# Mutating a minibinder against a GreA/GreB C-terminal domain

The target is the C-terminal domain of a GreA/GreB transcription elongation factor from Prosthecobacter.

Target sequence: MNKILYYDRVHLRALQEAELPVDERELIIQIVPNYEADVLSGRISADAPLAKAVLHRRQGDVVTVRTRDQSIPMRILDVEKSRAAG

Starting binder sequence: DEELVERAEETDDPAAQEQVVEILREQARERAAESGRPEVFARLVERRLRPGPKAVIRALRLRPLLMGDAENPLDALMDALEPTPEELERAAQ

The predicted pose of the binder on its target:
């Protein structure tokens, strides 16, 4: 029921162990329109690979983020709904 | 350069991290000069770089997730830091 929408704050964890240190496997993001993107603040473009995999999914889901060279499985740990999104 | 990025990603070397940020600033100045609003462009990029060198390196480590498919990691991050024309117009008002 709580589908991830724009501006929701989403906490994710990579399930893949290779190439990422333990403290780099978790991230907190907010999906935004391209003109609001601020990647170093965690506001990622809707066109980003992670955003494409996460939008409209739900807390607890495991998603696969597809990039040019790899597929990265990630678990959606927590979703904080934006008031503006509803 | 790619070797510098790899060193900064693999080690916690503040000098390498700051060199990566310096390269991004240099690229930002070049792109700002070609934009219709170079001063606004540069200001927005500097604001986005405020989280600091460690945040930059983290974004590069995570770039396959956070950014589109670009061949050069610094180009990918610079594309992500670059304001859109819409952002430039809004910020110029």
């Amino acid at each position: 029921m709580n589908k991830i929408l724009y501006y929701d704050r989403v906490h994710l964890r990579a399930l893949q162990e290779a190439e990422l240190p333990v403290d780099e496997r978790e991230l907190i993001i907010q999906i935004v329109p391209n003109y609001e993107a601020d990647v170093l603040s965690g506001r990622i473009s809707a066109d980003a690979p992670l955003a494409k995999a996460v939008l409209h999914r739900r807390q607890g889901d495991v998603v696969t983020v597809r990039t040019r060279d790899q597929s990265i499985p990630m678990r959606i740990l927590d979703v904080e709904k934006s008031r503006a999104a509803g | 350069d790619e070797e510098l990025v790899e060193r900064a990603e693999e080690t916690d070397d503040p000098a390498a991290q700051e060199q990566v940020v310096e390269i991004l600033r240099e690229q930002a100045r070049e792109r700002a000069a070609e934009s219709g609003r170079p001063e606004v462009f540069a200001r927005l990029v500097e604001r986005r770089l405020r989280p600091g060198p460690k945040a930059v390196i983290r974004a590069l480590r995570l770039r396959p997730l956070l950014m589109g498919d670009a061949e050069n990691p610094l180009d990918a991050l610079m594309d992500a830091l670059e304001p859109t024309p819409e952002e430039l117009e809004r910020a110029a008002q």

All structures and binding effects described here, however plausible, are computed predictions rather than measurements.

Step 1. In terms of predicted binding, mutating the binder with V56E and R61N is a large setback from the parent (the best design so far, here the starting one). In the parent, Val56 grazes target Leu40 and Arg61 forms a salt bridge with target Glu24. The variant cannot be placed reliably on the target. Shorter, neutral asparagine cannot keep that bridge, and glutamate brings charge near a leucine, so either mutation could be responsible.

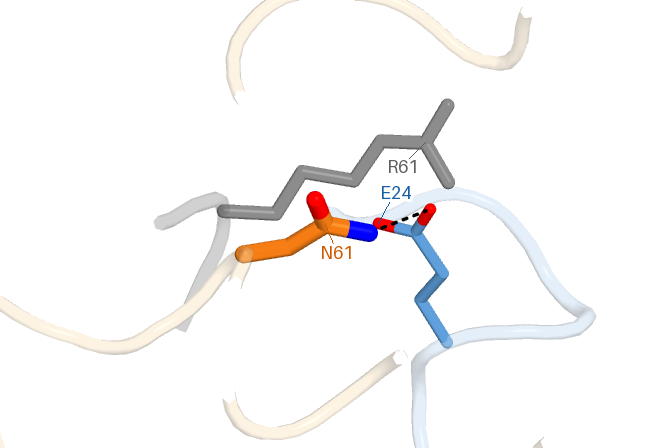
Binder mutation R61N beside target Glu24, with the old side chain in gray, the new one in orange and the target residue in blue. Dashes in these pictures mark polar contacts in a single prediction; some don't hold up in repeat predictions, and the text doesn't count them.

Step 2. With L62S and D69M present, the binder's hold is expected to loosen sharply. The parent's Leu62 lightly touches target Leu20 and Glu24, while its loop residue Asp69 rests against target Arg68 and hydrogen-bonds to that residue's backbone. No dependable bound structure emerges, perhaps because serine gives up nonpolar surface or because methionine cannot replace the hydrogen bond.

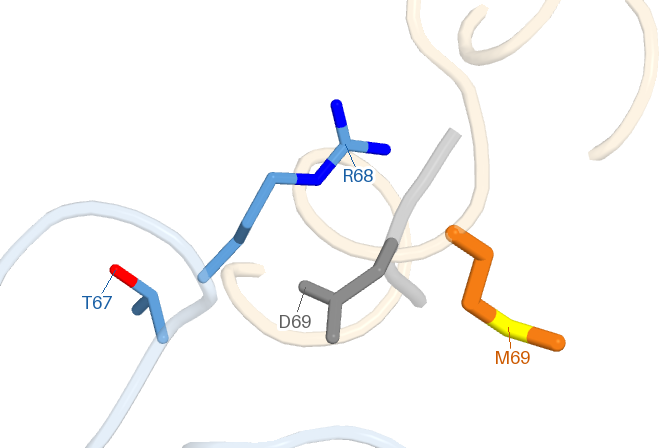
D69M, overlaid on the parent's pose, with target Thr67 and Arg68.

Step 3. The variant carrying R58N and E86I has far lower predicted affinity than the parent. Binder Arg58, on helix 4, lies against target Glu24, pairs with its charge and hydrogen-bonds to the backbone of target Glu26. Binder Glu86 only brushes target Tyr35. The variant's placement is uncertain, but losing arginine's reach and charge seems the likelier cause.

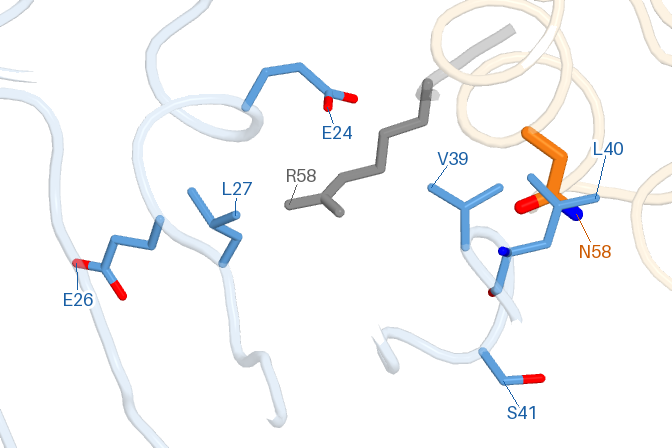
R58N, overlaid on the parent's pose, with target residues including Glu24, Glu26 and Leu27.

Step 4. The interface with V56I, R61H and E86M is predicted to be worse than the parent's, so the starting design stays. Binder Ile56 sits more fully against target Leu40 than valine does, but binder His61 offers target Glu24 a hydrogen bond in place of a salt bridge. The binder's positions 86 and 87 lose contact with target Tyr35, and its Leu65 loses target Met74. These losses may outweigh the added packing.

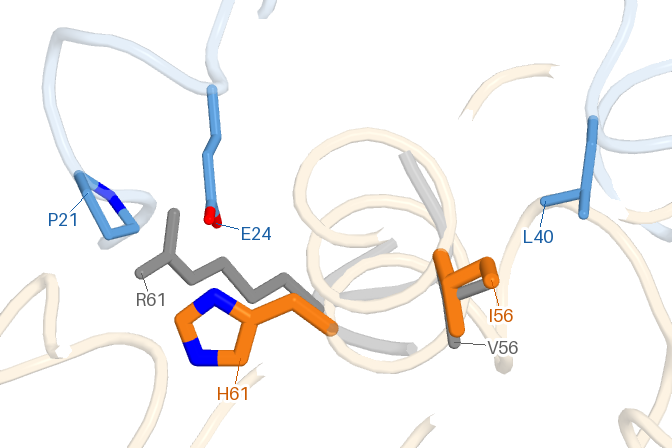
R61H and V56I with target Pro21, Glu24 and Leu40.

Step 5. A16L with I23R probably makes a better binder, according to the prediction, and this variant becomes the parent. Both positions lie on binder helix 2, and neither has a lasting contact with the target before or after mutation. The contacts do not explain the gain, although an effect on the binder's own fold is possible.

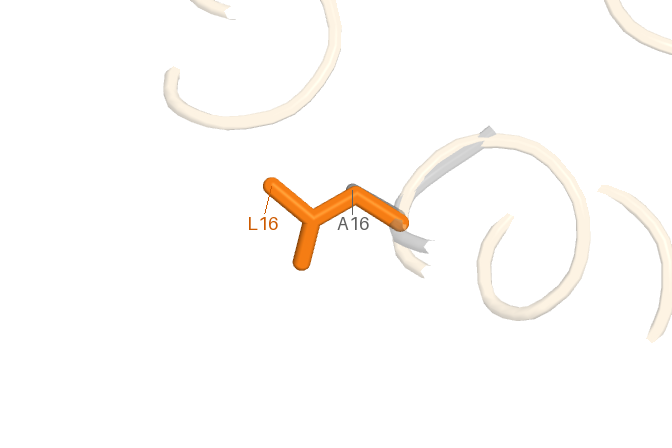
A16L, with no target residue near enough to be drawn.

Step 6. The computed outcome of R37Y, A42L and R61K is a gain in binding, and all three are carried forward. Binder Lys61 keeps arginine's packing and salt bridge with target Glu24 and also lies against target Pro21. Binder positions 37 and 42 remain out of steady contact. Elsewhere, binder Leu65 gains packing against target Leu50 relative to the parent, while binder Pro64 loses its packing against target Thr67. Lysine appears to suit this acidic spot, but its share of the gain cannot be separated out.

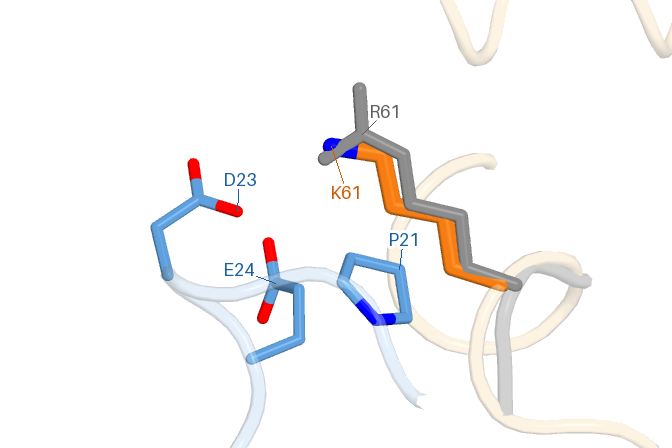
R61K with target Pro21, Asp23 and Glu24.

Step 7. For predicted binding, A55N with L62K is a move backward from the parent. Binder position 55 skims target Leu40 either way. Binder Leu62, by now nestled against target Leu20 and Glu24, becomes a lysine that trades Leu20 for target Leu27 and forms a salt bridge with Glu24. Binder Lys61 loses its own bridge to that glutamate. The neighboring lysines may compete for one partner, so a new salt bridge need not be a net gain.

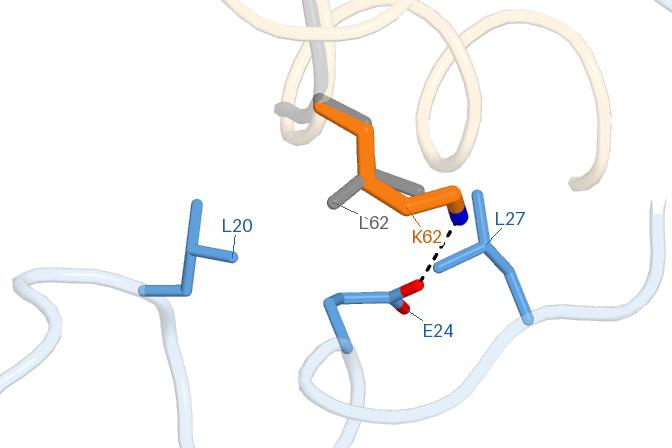
L62K with target Leu20, Glu24 and Leu27.

Step 8. Once R48K, A59M and P64V are introduced, the binder's modelled grip weakens greatly. The original residues make only glancing contacts: Arg48 with target Ala37, Asp38 and Leu40, Ala59 with target Leu40, and Pro64 with target Pro49, Thr67, Gln70 and Ile72. These do little to explain why the variant finds no convincing position. Methionine might crowd the interface, or replacing proline might reshape binder helix 4.

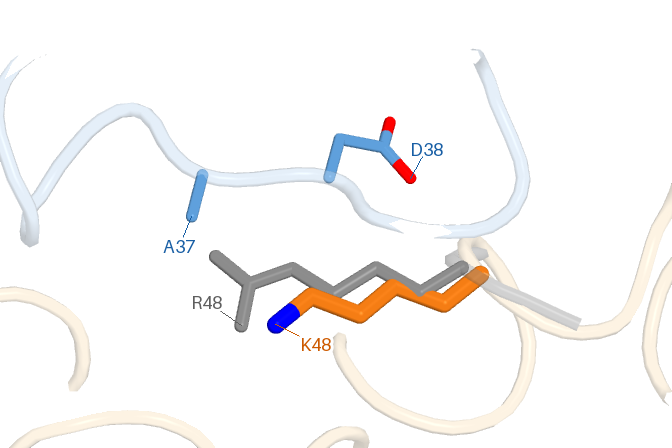
R48K, overlaid on the parent's pose, with target Ala37 and Asp38.

Step 9. The L62I and L77K variant has much lower computed affinity than the parent. In the parent, Leu62 contacts target Leu20 and Glu24, and Leu77 on helix 5 just reaches target Val39. The new contacts cannot be read with confidence. Isoleucine branches closer to the backbone and may fit poorly, while lysine puts a charge where a nonpolar side chain may be needed.

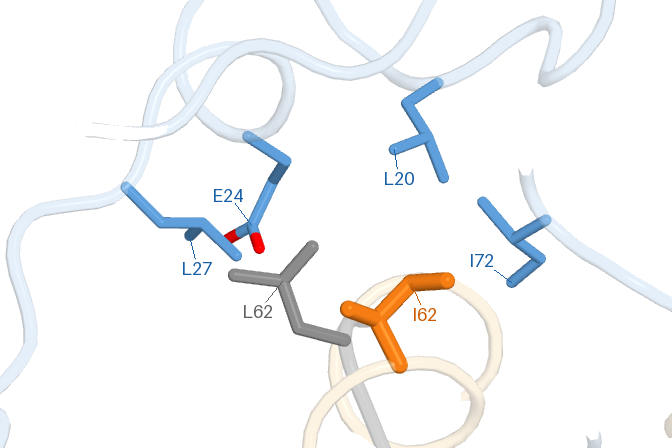
L62I with target Leu20, Glu24, Leu27 and Ile72.

Step 10. The modelled interface for Q17A with L65F is likely far worse than the parent's. Binder Gln17 has no steady target contact, but binder Leu65 nestles among target Leu50, Val65, Ile72 and Met74, and shares a backbone-to-backbone hydrogen bond with Leu50. No trustworthy complex results, which suggests that this hydrophobic pocket cannot take a larger, rigid ring.

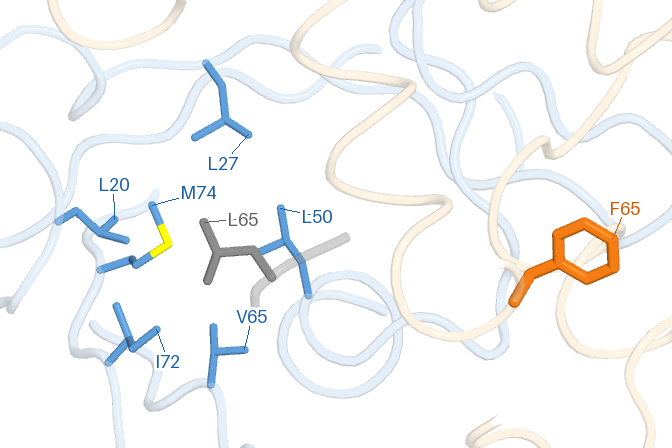
L65F, overlaid on the parent's pose, with target residues including Leu50, Val65, Ile72 and Met74.

Step 11. K61G with L65W is predicted to make a much worse binder. Glycine removes the side chain that touches target Pro21 and pairs with target Glu24, and it also tends to destabilize helices. Tryptophan is bulkier still than phenylalanine for the pocket around target Leu50. Either could explain why the variant has no well-defined binding position.

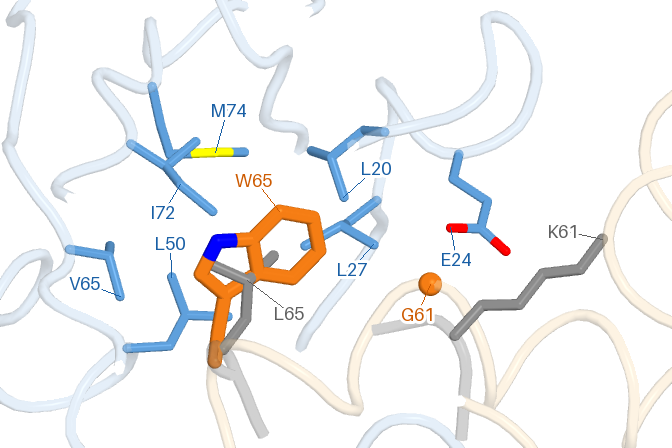
L65W and K61G with target residues including Glu24, Leu50, Val65 and Ile72.

Step 12. The expected outcome of P51R and T84S is no real change in binding, and the parent is kept. Binder Arg51 preserves proline's contact with target Leu40 and adds target Ser41, while binder Ser84 picks up a faint touch on target Tyr35. The binder's Arg48 and Ala80 also settle against target Asp38 and Val39, respectively. Extra contacts evidently do not guarantee a better prediction.

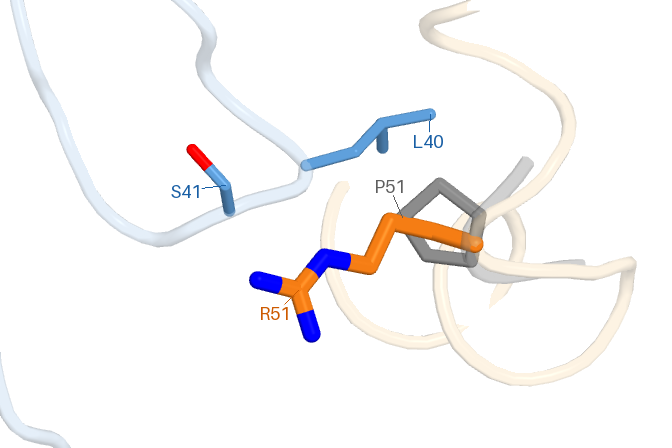
P51R with target Leu40 and Ser41.

Step 13. In terms of modelled binding, R58K with D69E falls far behind the parent. Both mutations preserve charge, yet the variant cannot be positioned with confidence. Lysine may be unable to engage both target Glu24 and the backbone of target Glu26 as arginine's broad guanidinium group can. Binder Asp69 only grazes target Arg68 in this parent, though lengthening it could also contribute.

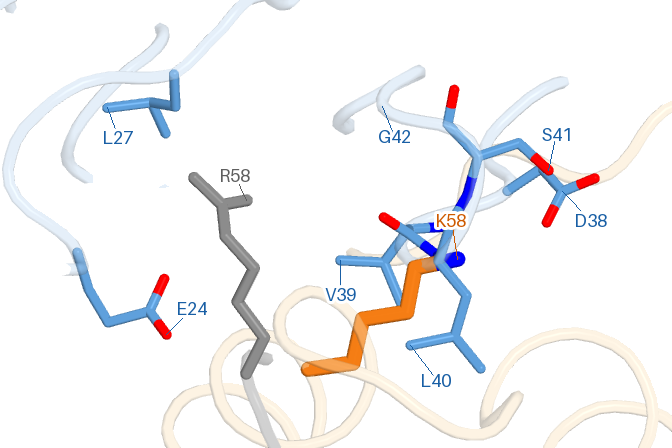
R58K, overlaid on the parent's pose, with target residues including Glu24, Leu27 and Val39.

Step 14. With A55V, K61N and L66Q in place, the binder's hold is predicted to slacken severely. The parent's Ala55 brushes target Leu40, its Lys61 bridges to target Glu24, and its Leu66 leans on target Val39. The variant has no reliable bound arrangement. Plausible causes are the lost positive charge, as in step 1, and a polar amide replacing a hydrophobic contact.

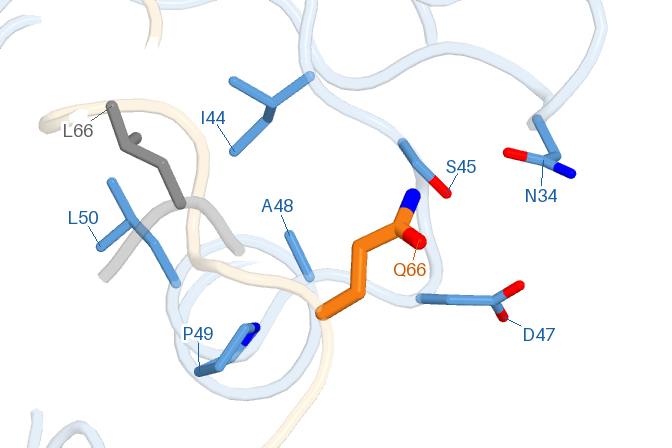
L66Q, overlaid on the parent's pose, with target residues including Ile44, Ala48, Pro49 and Leu50.

Step 15. The variant with D1S and A80K has higher predicted affinity than the parent and replaces it. Binder position 1 makes no steady target contact in either form. On binder helix 5, Ala80 scarcely reaches target Val39, whereas Lys80 packs against it, presumably through its long hydrocarbon stem. Binder Pro64 gains packing with target Ile72, and binder Asp69 gains packing and a hydrogen bond with target Thr67. A80K is the more obvious contributor, but it is not tested alone.

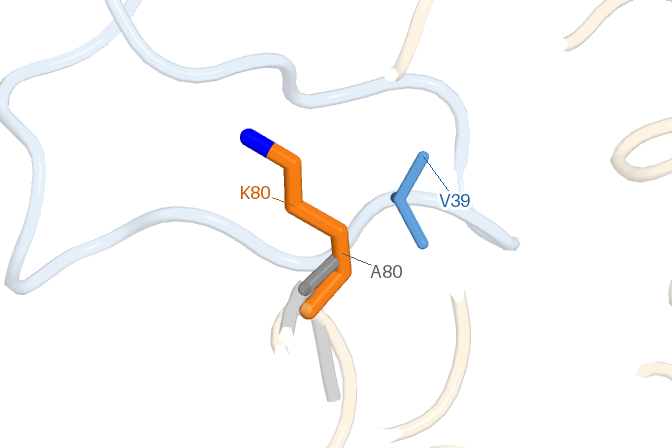
A80K with target Val39.

Step 16. The interface computed for R58A, L65E and K80V is likely much poorer than the parent's. Alanine cannot make arginine's links to target Glu24 and Glu26, glutamate would bring charge into the pocket around target Leu50, and valine shortens the side chain that meets target Val39. With no credible complex to inspect, the blame cannot be divided.

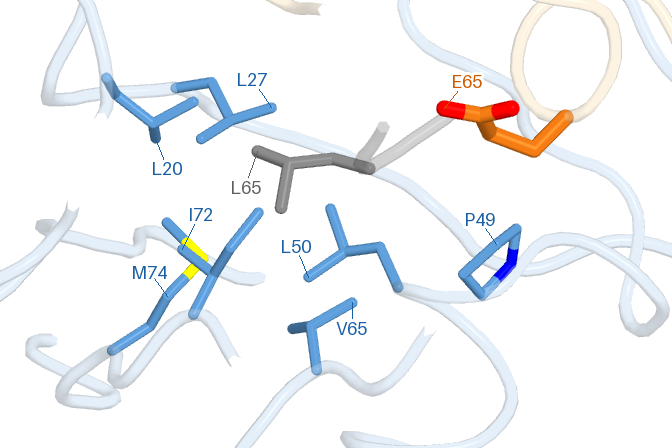
L65E, overlaid on the parent's pose, with target residues including Leu50, Val65, Ile72 and Met74.

Step 17. P51E with K61R is probably neutral for predicted binding, and neither is kept. Binder Glu51 retains target Leu40 and adds Ser41, just as the oppositely charged arginine does in step 12. Binder Arg61 matches this parent's lysine, lying against target Pro21 and Glu24 and forming salt bridges with target Asp23 and Glu24. Charge therefore seems unimportant at position 51, while either long, positive side chain seems to serve at 61.

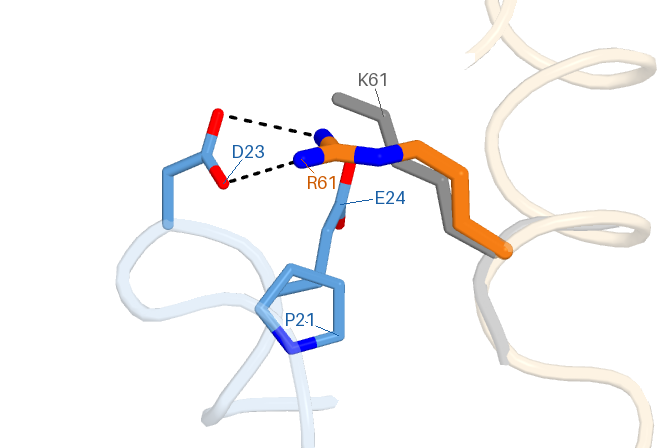
K61R with target Pro21, Asp23 and Glu24.

Step 18. The predicted outcome of L65M, L66I and E87D is a large loss of binding. Binder Met65 keeps the backbone hydrogen bond to target Leu50 and the packing with target Val65 and Ile72, but no longer packs against Leu50 or Met74. Binder position 66 shifts from target Val39 to Ile44, and position 87 loses its slight touch on target Tyr35. Binder Arg58 also loses its packing and salt bridge with target Glu24, and binder Leu62 loses target Leu20. Modest changes of shape may thus disturb how all of helix 4 sits.

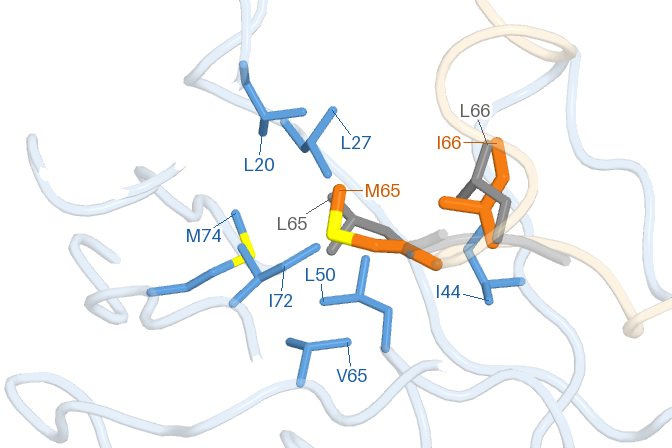
L65M and L66I with target residues including Ile44, Leu50, Val65, Ile72 and Met74.

The best design overall comes from step 15 and carries D1S, A16L, I23R, R37Y, A42L, R61K and A80K. It is predicted to bind far better than the starting design, with a confidently modelled interface.

Final binder sequence: SEELVERAEETDDPALQEQVVERLREQARERAAESGYPEVFLRLVERRLRPGPKAVIRALKLRPLLMGDAENPLDALMDKLEPTPEELERAAQ

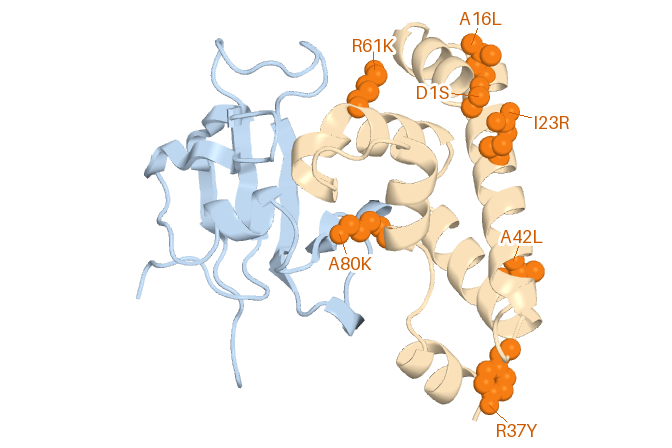
The whole final complex, with the target in pale blue, the binder in pale orange and side chains that differ from the start as orange spheres.

The predictions favor a binder whose helix 4 combines close hydrophobic fit with positive charge. Binder Leu65 fills the pocket of target Leu50, Val65, Ile72 and Met74, flanked by binder Leu62 on target Leu20 and binder Leu66 on target Val39. Arginine is favored at binder position 58, where it engages target Glu24 and the Glu26 backbone. Position 61 accepts lysine or arginine opposite target Asp23 and Glu24.

Around this core, the favored design sets its Pro64 against target Gln70 and Ile72, its Lys80 against target Val39, and its Leu81 and tolerant position 51 against target Leu40. Binder Asp69 hydrogen-bonds to the target loop from Thr67 to Asp69, despite the nearby like charge of the target's own Asp69.

The predictions argue against aromatic, charged or methionine side chains at binder position 65, against removing the positive charge at 61, and against even conservative replacements at 58, 62 and 66. Because every variant combines mutations, these preferences remain inferences.